# Side-chain swaps in a minibinder for Tctex-type 1

The starting design was a 63-residue minibinder modelled along an exposed sheet edge of dynein light chain Tctex-type 1 from Ditrysia.

Target sequence: MAAASSTAAAQQAAEEDDDDVTFNVEDVQKIVRDNIELCLGGNTYSHSRCAQWISNITDKTLTRLNKLNKPFKYIMRITITQKNGAGIHTAASYYWDIATDGSCTVRWENKYMYCIVNIWGLALQL

Starting binder sequence: MSFIFYSKEDFNEEELDESVKKILEELIKEMIELVKNYPDTVTSLYFQGDGKSKVFEELSKEE

Predicted structure:
Amino acid sequence: MAAASSTAAAQQAAEEDDDDVTFNVEDVQKIVRDNIELCLGGNTYSHSRCAQWISNITDKTLTRLNKLNKPFKYIMRITITQKNGAGIHTAASYYWDIATDGSCTVRWENKYMYCIVNIWGLALQL
Amino acid sequence: MSFIFYSKEDFNEEELDESVKKILEELIKEMIELVKNYPDTVTSLYFQGDGKSKVFEELSKEE
């Protein structure tokens, strides 16, 4: 069998990694989770404040995503819902099917609310 | 119930790639259904850019 994996790793390090159009889910999830916590972590659900919270999460997340310098066009969906039972949050996540490559979902909660963020990275033509 | 759409510039269907249009349309359908079932929910959709854009807000339909 070809044992190229060790050698391929050395070659890939010389050429950078192979994530030219790869959407790194772990990096994006951490960025998103940190920003959700920063914006929502100390709050109870307030329907009237959600627009401001969403705007803040969106701006902070895009700033950090743009620092990744990936050739992506981003689509981001943020949903905040008052906590009414964990099962409802799970059902909502099921309805929001993420079927395309270069996407991830972050589910976050505190005692009062859920926040679900879906992010799609659509590759730009470079 | 609110639906917020962010765009870096005025939203213009003519500027959108067809595959992006399909994605946005499917997402919007899902979002409308979600807010119909969960009235204490706010959802938003952002497309491309740095977030310097109009905020679009749509209420769930009421019969």
């Amino acid at each position: 069998m070809a044992a190229a994996s060790s050698t391929a790793a050395a070659q890939q390090a010389a050429e950078e990694d192979d994530d030219d159009v790869t959407f790194n889910v772990e990096d994006v999830q951490k960025i998103v989770r940190d920003n959700i916590e920063l914006c929502l972590g100390g709050n109870t659900y307030s329907h009237s404040r959600c627009a401001q919270w969403i705007s803040n999460i969106t701006d902070k997340t895009l700033t950090r995503l743009n620092k990744l310098n990936k050739p992506f066009k981003y689509i981001m969906r943020i949903t905040i819902t008052q906590k009414n039972g964990a099962g409802i949050h799970t059902a909502a996540s099921y309805y929001w099917d993420i079927a395309t490559d270069g996407s991830c979902t972050v589910r976050w909660e505190n005692k009062y609310m859920y926040c679900i963020v879906n992010i799609w990275g659509l590759a730009l033509q470079l | 119930m609110s639906f917020i759409f962010y765009s870096k510039e005025d939203f213009n269907e003519e500027e959108l790639d067809e595959s992006v249009k399909k994605i946005l349309e499917e997402l919007i359908k899902e979002m409308i259904e979600l807010v119909k079932n969960y009235p204490d929910t706010v959802t938003s959709l952002y497309f491309q850019g740095d977030g310097k854009s109009k905020v679009f807000e749509e209420l769930s339909k009421e019969e």

The binder's first strand, residues 41 to 48, paired through its backbone with target Y74, M76, I78 and I80. Side chains on one face of that strand met a target helix at H47, C50, I54, T58 and L62. On the other face, the binder's helix lay across target I75, R77, T79, W120 and L122.

Nothing was measured in the laboratory: all structures and outcomes were computed predictions. Each trial was compared with the baseline, the leading design at that point, and its swaps were carried forward only if it replaced that baseline.

## 1. M31Y, V42I and S44D

Binder M31 rested on target R77, while V42 touched target H47, C50 and I54, and S44 also met I54. Predicted affinity fell sharply, and the model could not place the variant reliably. Burying aspartate's charge beside target I54 may have been costly, although the other swaps could have contributed.

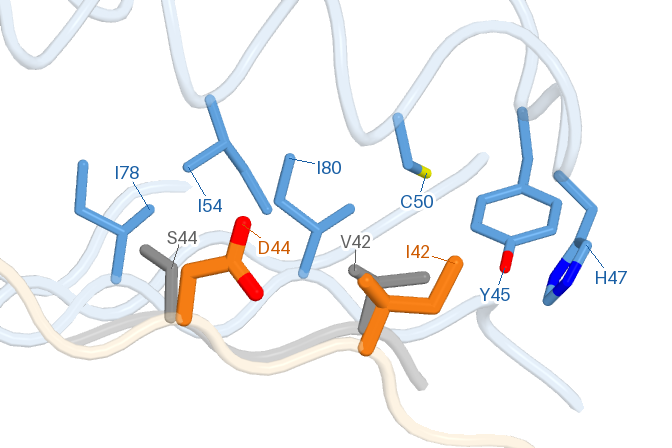
V42I and S44D are shown near target C50, I54 and I78, with old side chains gray, new ones orange and target residues blue. Dashes in these pictures mark polar contacts in a single prediction; only those that persist from model to model count as bonds in the text.

## 2. E30L, Y38K and F47L

Binder E30 formed a salt bridge with target R77, Y38 lay against target I88, and F47 met target I75. The variant ranked lower. L47 still reached target I75, but L30 moved to target Y95 and K38 to target T90. Losing the charge pair and the aromatic contact with I88 plausibly outweighed these replacements.

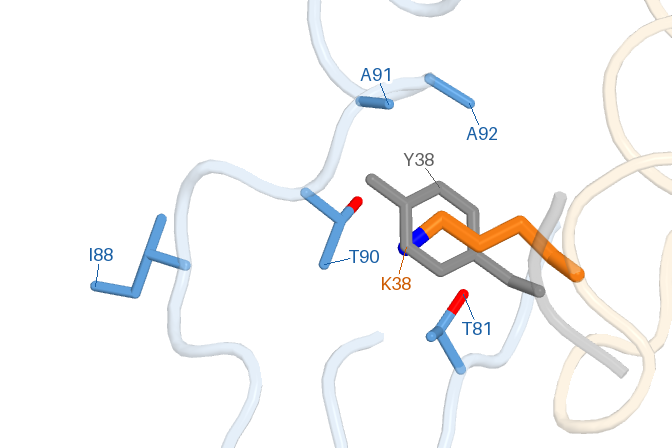
Y38K is shown with target T81, I88 and T90.

## 3. V42Y and Y46F

Binder V42 sat against target H47, C50 and I54, and Y46 against target T58 and L62. Predicted affinity rose, and this variant became the baseline.

Y42 kept the valine's partners and added target A51, which binder I4 no longer touched. F46 retained target T58 but left L62, and both positions kept their backbone pairing. The larger ring at 42 probably covered the target helix more fully, though removing the hydroxyl at 46 may also have helped.

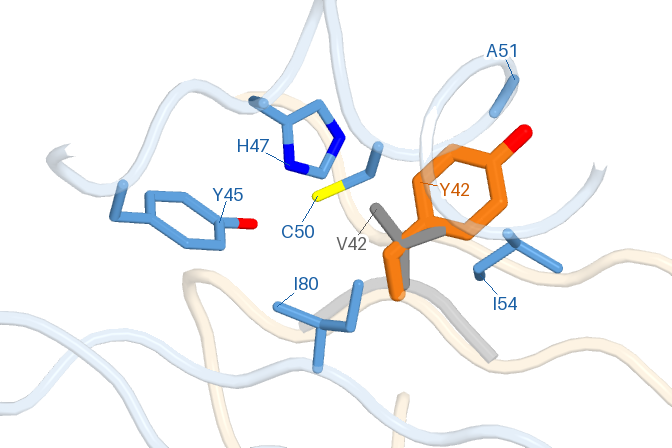
V42Y is shown with target H47, C50, A51 and I54.

## 4. K52I and S53K

In the binder's second strand, K52 had no lasting target contact and S53 only grazed target D59 and L62. The pair underperformed in silico. Neither new side chain engaged the target, binder I4 regained target A51, and binder Q48 lost a hydrogen bond to the backbone of target Y74. These small shifts did not clearly explain the decline.

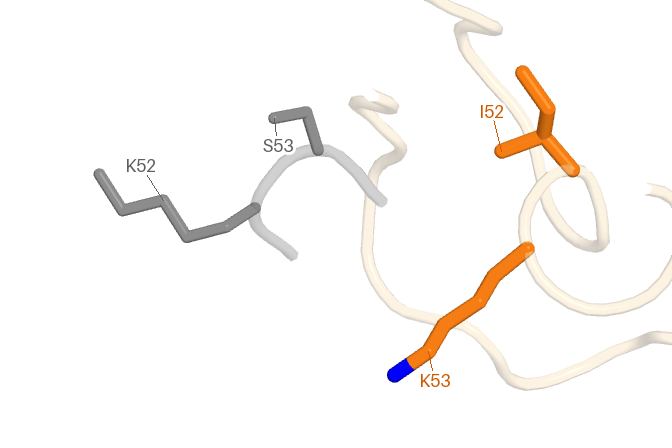
S53K and K52I are shown with the old binder laid onto the new pose and no target residue close enough to draw.

## 5. Y42W, L45I and E62L

Binder Y42 covered target H47, C50, A51 and I54, L45 leaned on target R77, and E62 brushed target H47. This variant came out far behind in the prediction. W42 and I45 kept the same partners, L62 made no persistent contact, and binder K52 gained a salt bridge to target D59. The contacts left the drop unexplained, although a bulkier ring or a branched isoleucine might have fitted less well.

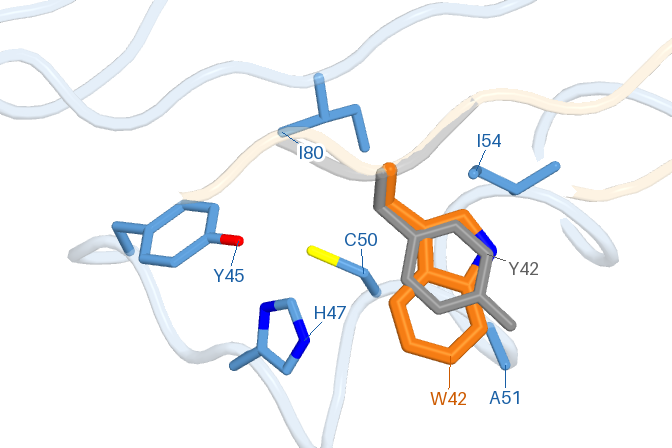
Y42W is shown with target H47, C50, A51 and I54.

## 6. L34A, T43K and K61Y

Binder L34 and T43 both touched target T79, and T43 also hydrogen-bonded to it and to the backbone of target I78. Binder K61 only skimmed target H47. By the model, the variant was much less likely to bind, and its position was uncertain. Alanine probably left a gap over target T79, while lysine replaced a compact hydroxyl with a long, positive side chain near target R77.

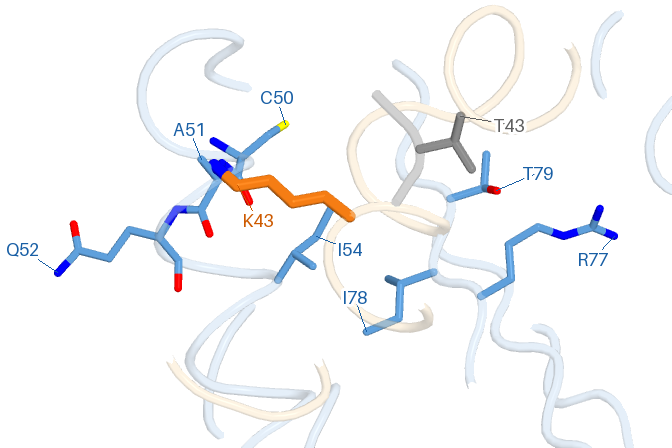
T43K is shown near target R77, I78 and T79, with the variant laid onto the earlier pose.

## 7. L45E, Q48F and E62Q

Binder L45 contacted target R77, Q48 hydrogen-bonded to target N66 and Y74, and E62 was at the fringe of target H47. The variant ranked far lower, with no dependable binding arrangement. Glutamate might seem a natural partner for arginine, but position 45 may instead have needed nonpolar bulk against the arginine's long stem. The other swaps prevented a firm assignment.

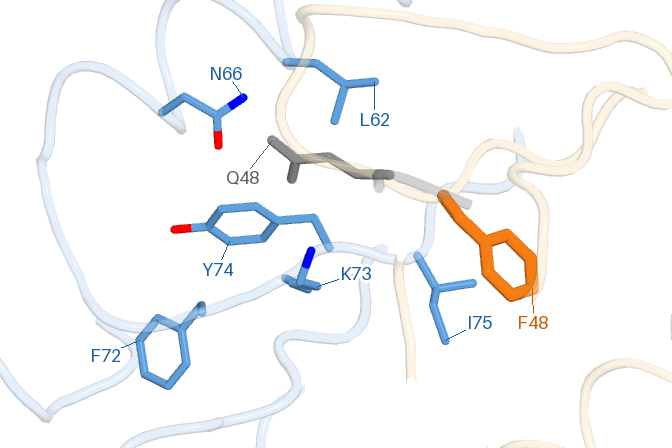
Q48F is shown with target L62, N66 and Y74.

## 8. L27N, D40N and Q48L

Binder L27 rested on target W120. Binder D40 lay against target Y45 and Q82 and hydrogen-bonded to N84, while Q48 bonded to target N66 and Y74. Predicted affinity rose substantially, and all three swaps entered the baseline.

N27 kept target W120 and added a hydrogen bond to target R77. N40 preserved the loop's backbone bonds, exchanging the link to target N84 for one to Q82. L48 gave up the side-chain hydrogen bonds but nestled against target Y74 and M76. Elsewhere, binder I23 reached target I75 and W120, and F46 reached target I78. Better polar pairing and fuller nonpolar cover probably both contributed, but no swap was isolated.

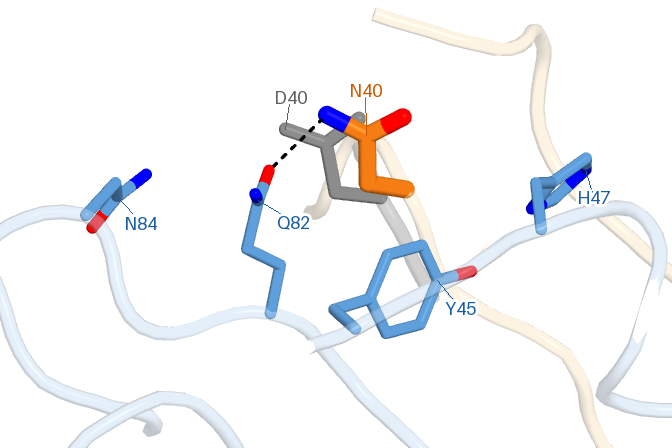
D40N is shown with target Y45, Q82 and N84.

## 9. E26Y, P39L and Y42E

Binder E26 had no regular partner, P39 grazed target T81, and Y42 covered target C50, A51 and I54. The variant underperformed badly in silico and yielded no trustworthy complex. A carboxylate was probably ill suited to the nonpolar patch under 42, and removing proline may have loosened the loop leading into the strand.

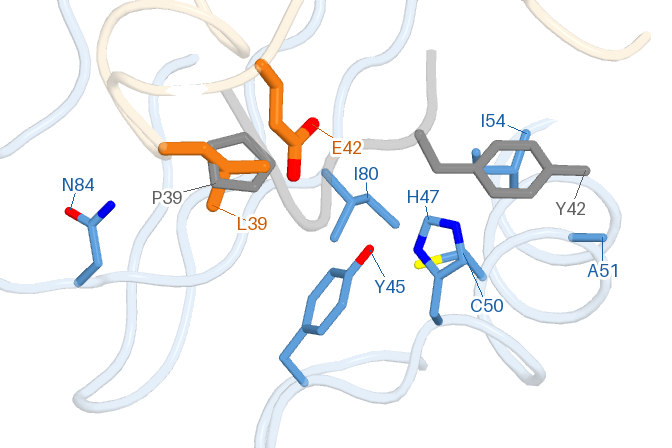
Y42E and P39L are shown near target C50, A51 and I54, with the variant laid onto the earlier pose.

## 10. K52V and L59R

In this baseline, binder K52 hydrogen-bonded to target S55, touched T58 and formed a salt bridge with D59. Binder L59 lay on target H47. Predicted affinity was essentially unchanged, so the baseline stayed. V52 met target T58 and L62, and R59 still touched target H47. The lysine's polar links therefore appeared dispensable, perhaps because water competes well at an interface rim.

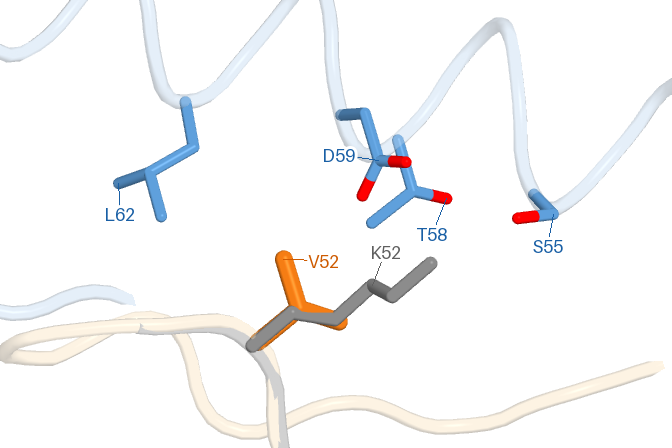
K52V is shown with target S55, T58, D59 and L62.

## 11. Y38D, T41S and L59I

Binder Y38 contacted target I88, T41 both touched and hydrogen-bonded to target T81, and L59 met target H47. The variant came out well behind in the prediction. D38 only brushed target T81, S41 retained just the hydrogen bond, and I59 drifted out of contact. Binder N40 also lost side-chain contacts with target Y45 and Q82. The smaller residues at 38 and 41 may have left this loop poorly supported.

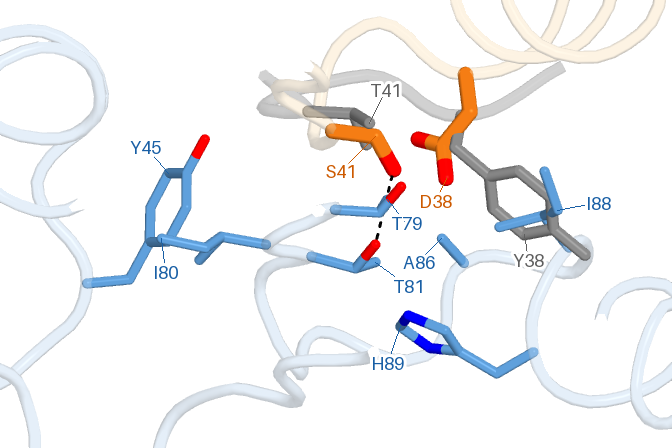
T41S and Y38D are shown with target T81, I88 and H89.

## 12. N27L and N40Q

Binder N27 hydrogen-bonded to target R77 and touched W120, while the N40 side chain bonded to target Q82. Predicted affinity fell steeply. The restored L27 bonded to target R77 only through its backbone and missed W120, and Q40 lost the side-chain bond to target Q82. Binder L48 was still present, which suggested that one or both short amides mattered in their own right.

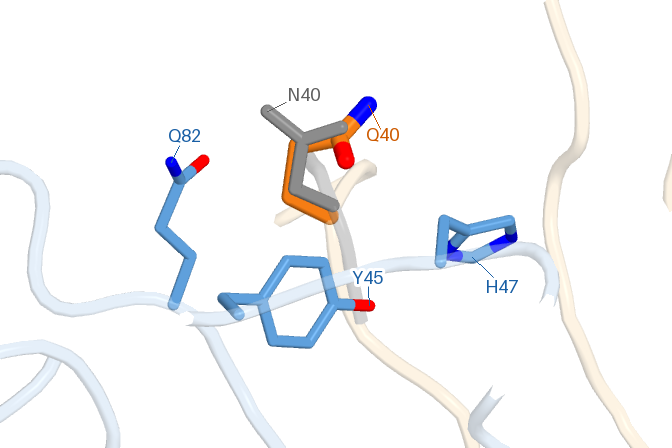
N40Q is shown with target Y45, H47 and Q82.

## 13. I23Y, E30R and T43D

Binder I23 sat against target I75 and W120, E30 paired with target R77, and T43 bonded to target I78 and T79. The model rated binding much less likely and settled on no clear placement. Arginine at 30 would face a like charge, tyrosine could crowd the site at 23, and aspartate lacks threonine's hydroxyl donor. Any of these could have been responsible.

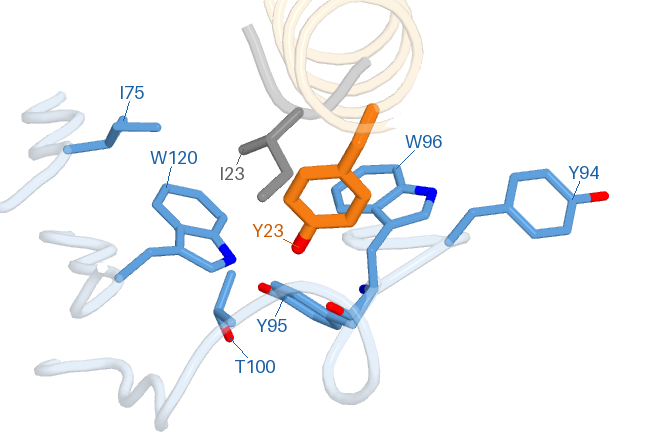
I23Y is shown near target I75, Y94 and W120, with the variant laid onto the earlier pose.

## 14. E30R and S44E

Binder E30 held the salt bridge to target R77, and S44 paired through its backbone with target I78. The variant ranked far lower and could not be docked with confidence. Repulsion from target R77 was again plausible. So was the cost of an acid facing target I54 and I78, consistent with S44D in trial 1.

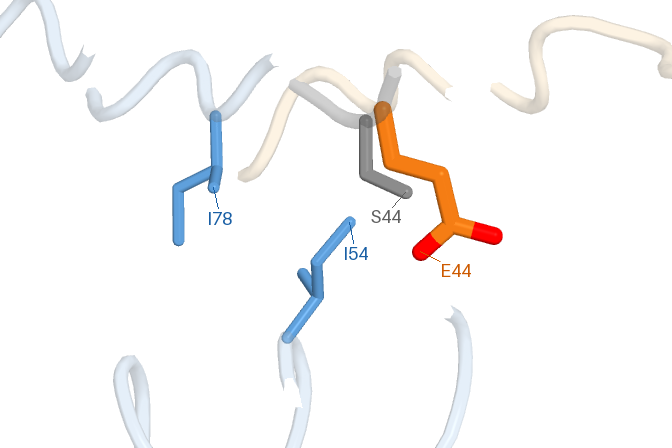
S44E is shown with target I54 and I78.

## 15. L34V, L45D and F46L

Binder L34 touched target T79, L45 touched target R77, and F46 spanned target I54, T58 and I78. Predicted affinity dropped heavily, leaving the complex poorly defined. The swaps at 34 and 46 reduced nonpolar bulk, while aspartate, which is poorly suited to strands, introduced a charge at 45. Together they probably weakened both faces of the paired strand.

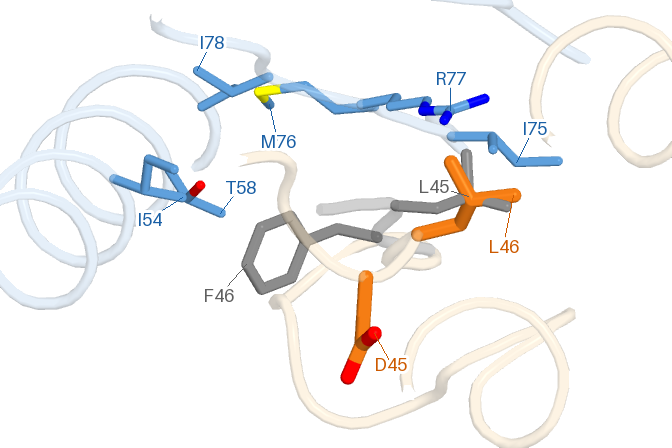
F46L and L45D are shown with target I54, T58, R77 and I78.

## 16. T41I and Y42F

Binder T41 hydrogen-bonded to target T81, and Y42 covered target C50, A51 and I54. The pair strongly underperformed in silico. F42 kept those partners and added target H47, whereas I41 touched target T79 and T81 without the hydrogen bond. Binder I23, L34 and F46 each lost a contact. The missing threonine hydroxyl was the more visible cause, but a role for the tyrosine hydroxyl could not be excluded.

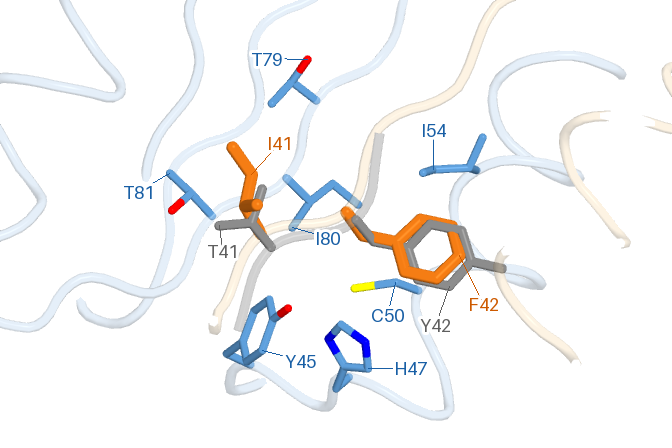
Y42F and T41I are shown with target C50, I54, T79 and T81.

## 17. N27Y and F46L

Binder N27 engaged target R77 and W120, and F46 lay across target I54, T58 and I78. The variant finished far behind in the prediction, without a credible binding position. Tyrosine may have been too large for the space at 27, and leucine too small to replace the ring at 46. F46L had also accompanied the drop in trial 15, but was never tested alone.

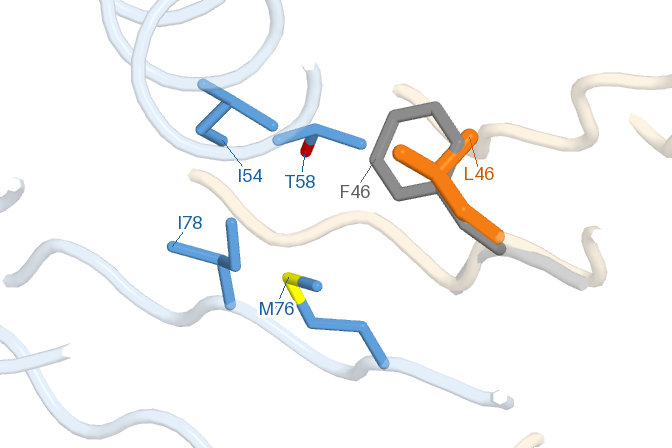
F46L is shown with target I54, T58, M76 and I78.

## 18. S19W, I23Y and Y38L

Binder S19 skimmed target A99, I23 met target I75 and W120, and Y38 met target I88. The variant ranked much lower. The binder shifted on the target: neither W19 nor Y23 held a contact, L38 moved to target A92, and binder L34 left target T79. The added rings may have pushed the helix out of its seat.

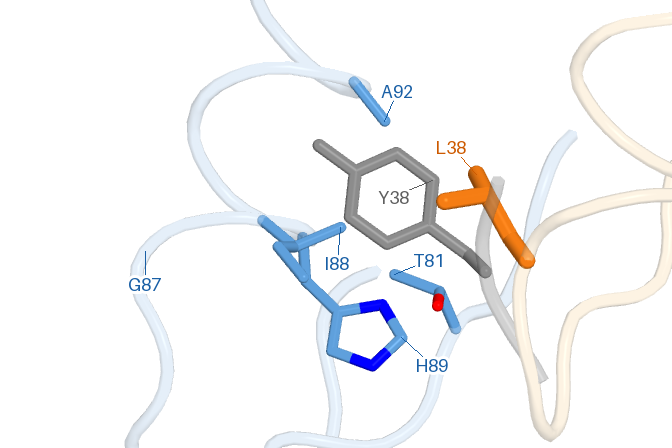
Y38L is shown with target T81, I88 and A92.

## 19. K52R and L59F

Binder K52 engaged target S55, T58 and D59, and L59 touched target H47. The variant ranked about level with the baseline and was not kept. R52 only grazed target L62, and F59 had no stable partner, again suggesting tolerant positions. Binder E30 still touched target R77 but lost its salt bridge, so that bond did not appear essential in itself.

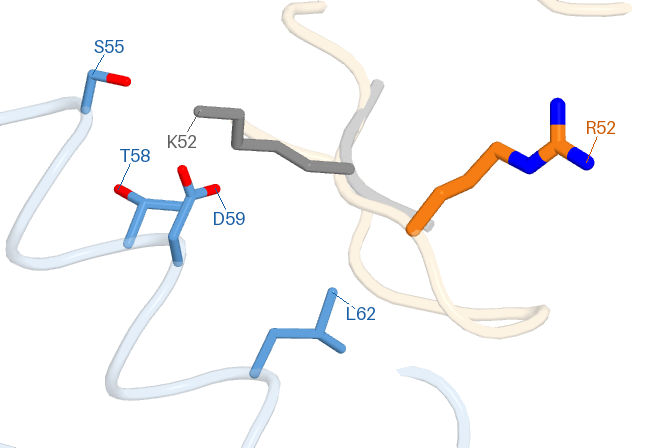
K52R is shown with target S55, T58, D59 and L62.

## Final design and target preferences

The best design came from trial 8 and carried L27N, D40N, V42Y, Y46F and Q48L. It ranked far above the start, with a confidently predicted interface.

Final binder sequence: MSFIFYSKEDFNEEELDESVKKILEENIKEMIELVKNYPNTYTSLFFLGDGKSKVFEELSKEE

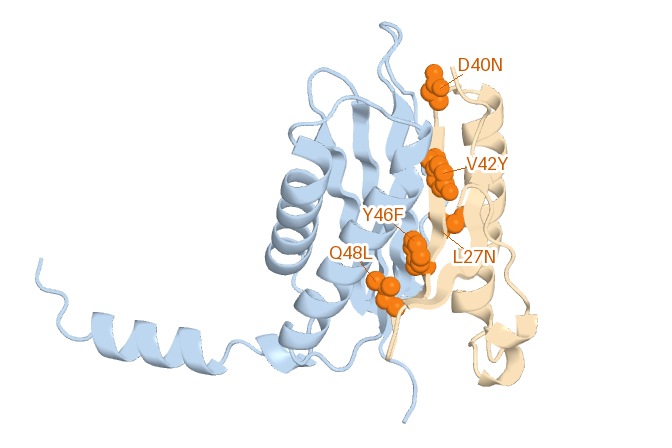
The final complex is shown with the target pale blue, the binder pale orange and side chains that differ from the start as orange spheres.

The predictions favored a binder strand paired with the target's sheet edge and closely covered on both faces. Toward the target helix, they favored tyrosine at binder 42, a small uncharged residue at 44 and phenylalanine at 46, with leucine at 48 against target Y74 and M76. On the other face, they favored threonines at 41 and 43, bonding to target T81 and T79, and leucine at 45 against target R77.

In the binder's helix and loop, the preferred pattern was aliphatic residues at 23 and 34, tyrosine at 38 against target I88, and glutamate at 30 near target R77. Asparagines at 27 and 40 supplied short hydrogen-bonding groups for target R77 and Q82. Binder 52 and 59 tolerated some substitutions without predicted gain.

The predictions argued against charges at binder 42 through 45, arginine at 30, large rings at 23 or 27, and smaller side chains at 34, 38 or 46. Even close relatives at 41 and 42 appeared only in lower-ranked variants. Because every trial combined swaps, these position-by-position preferences remained inferences.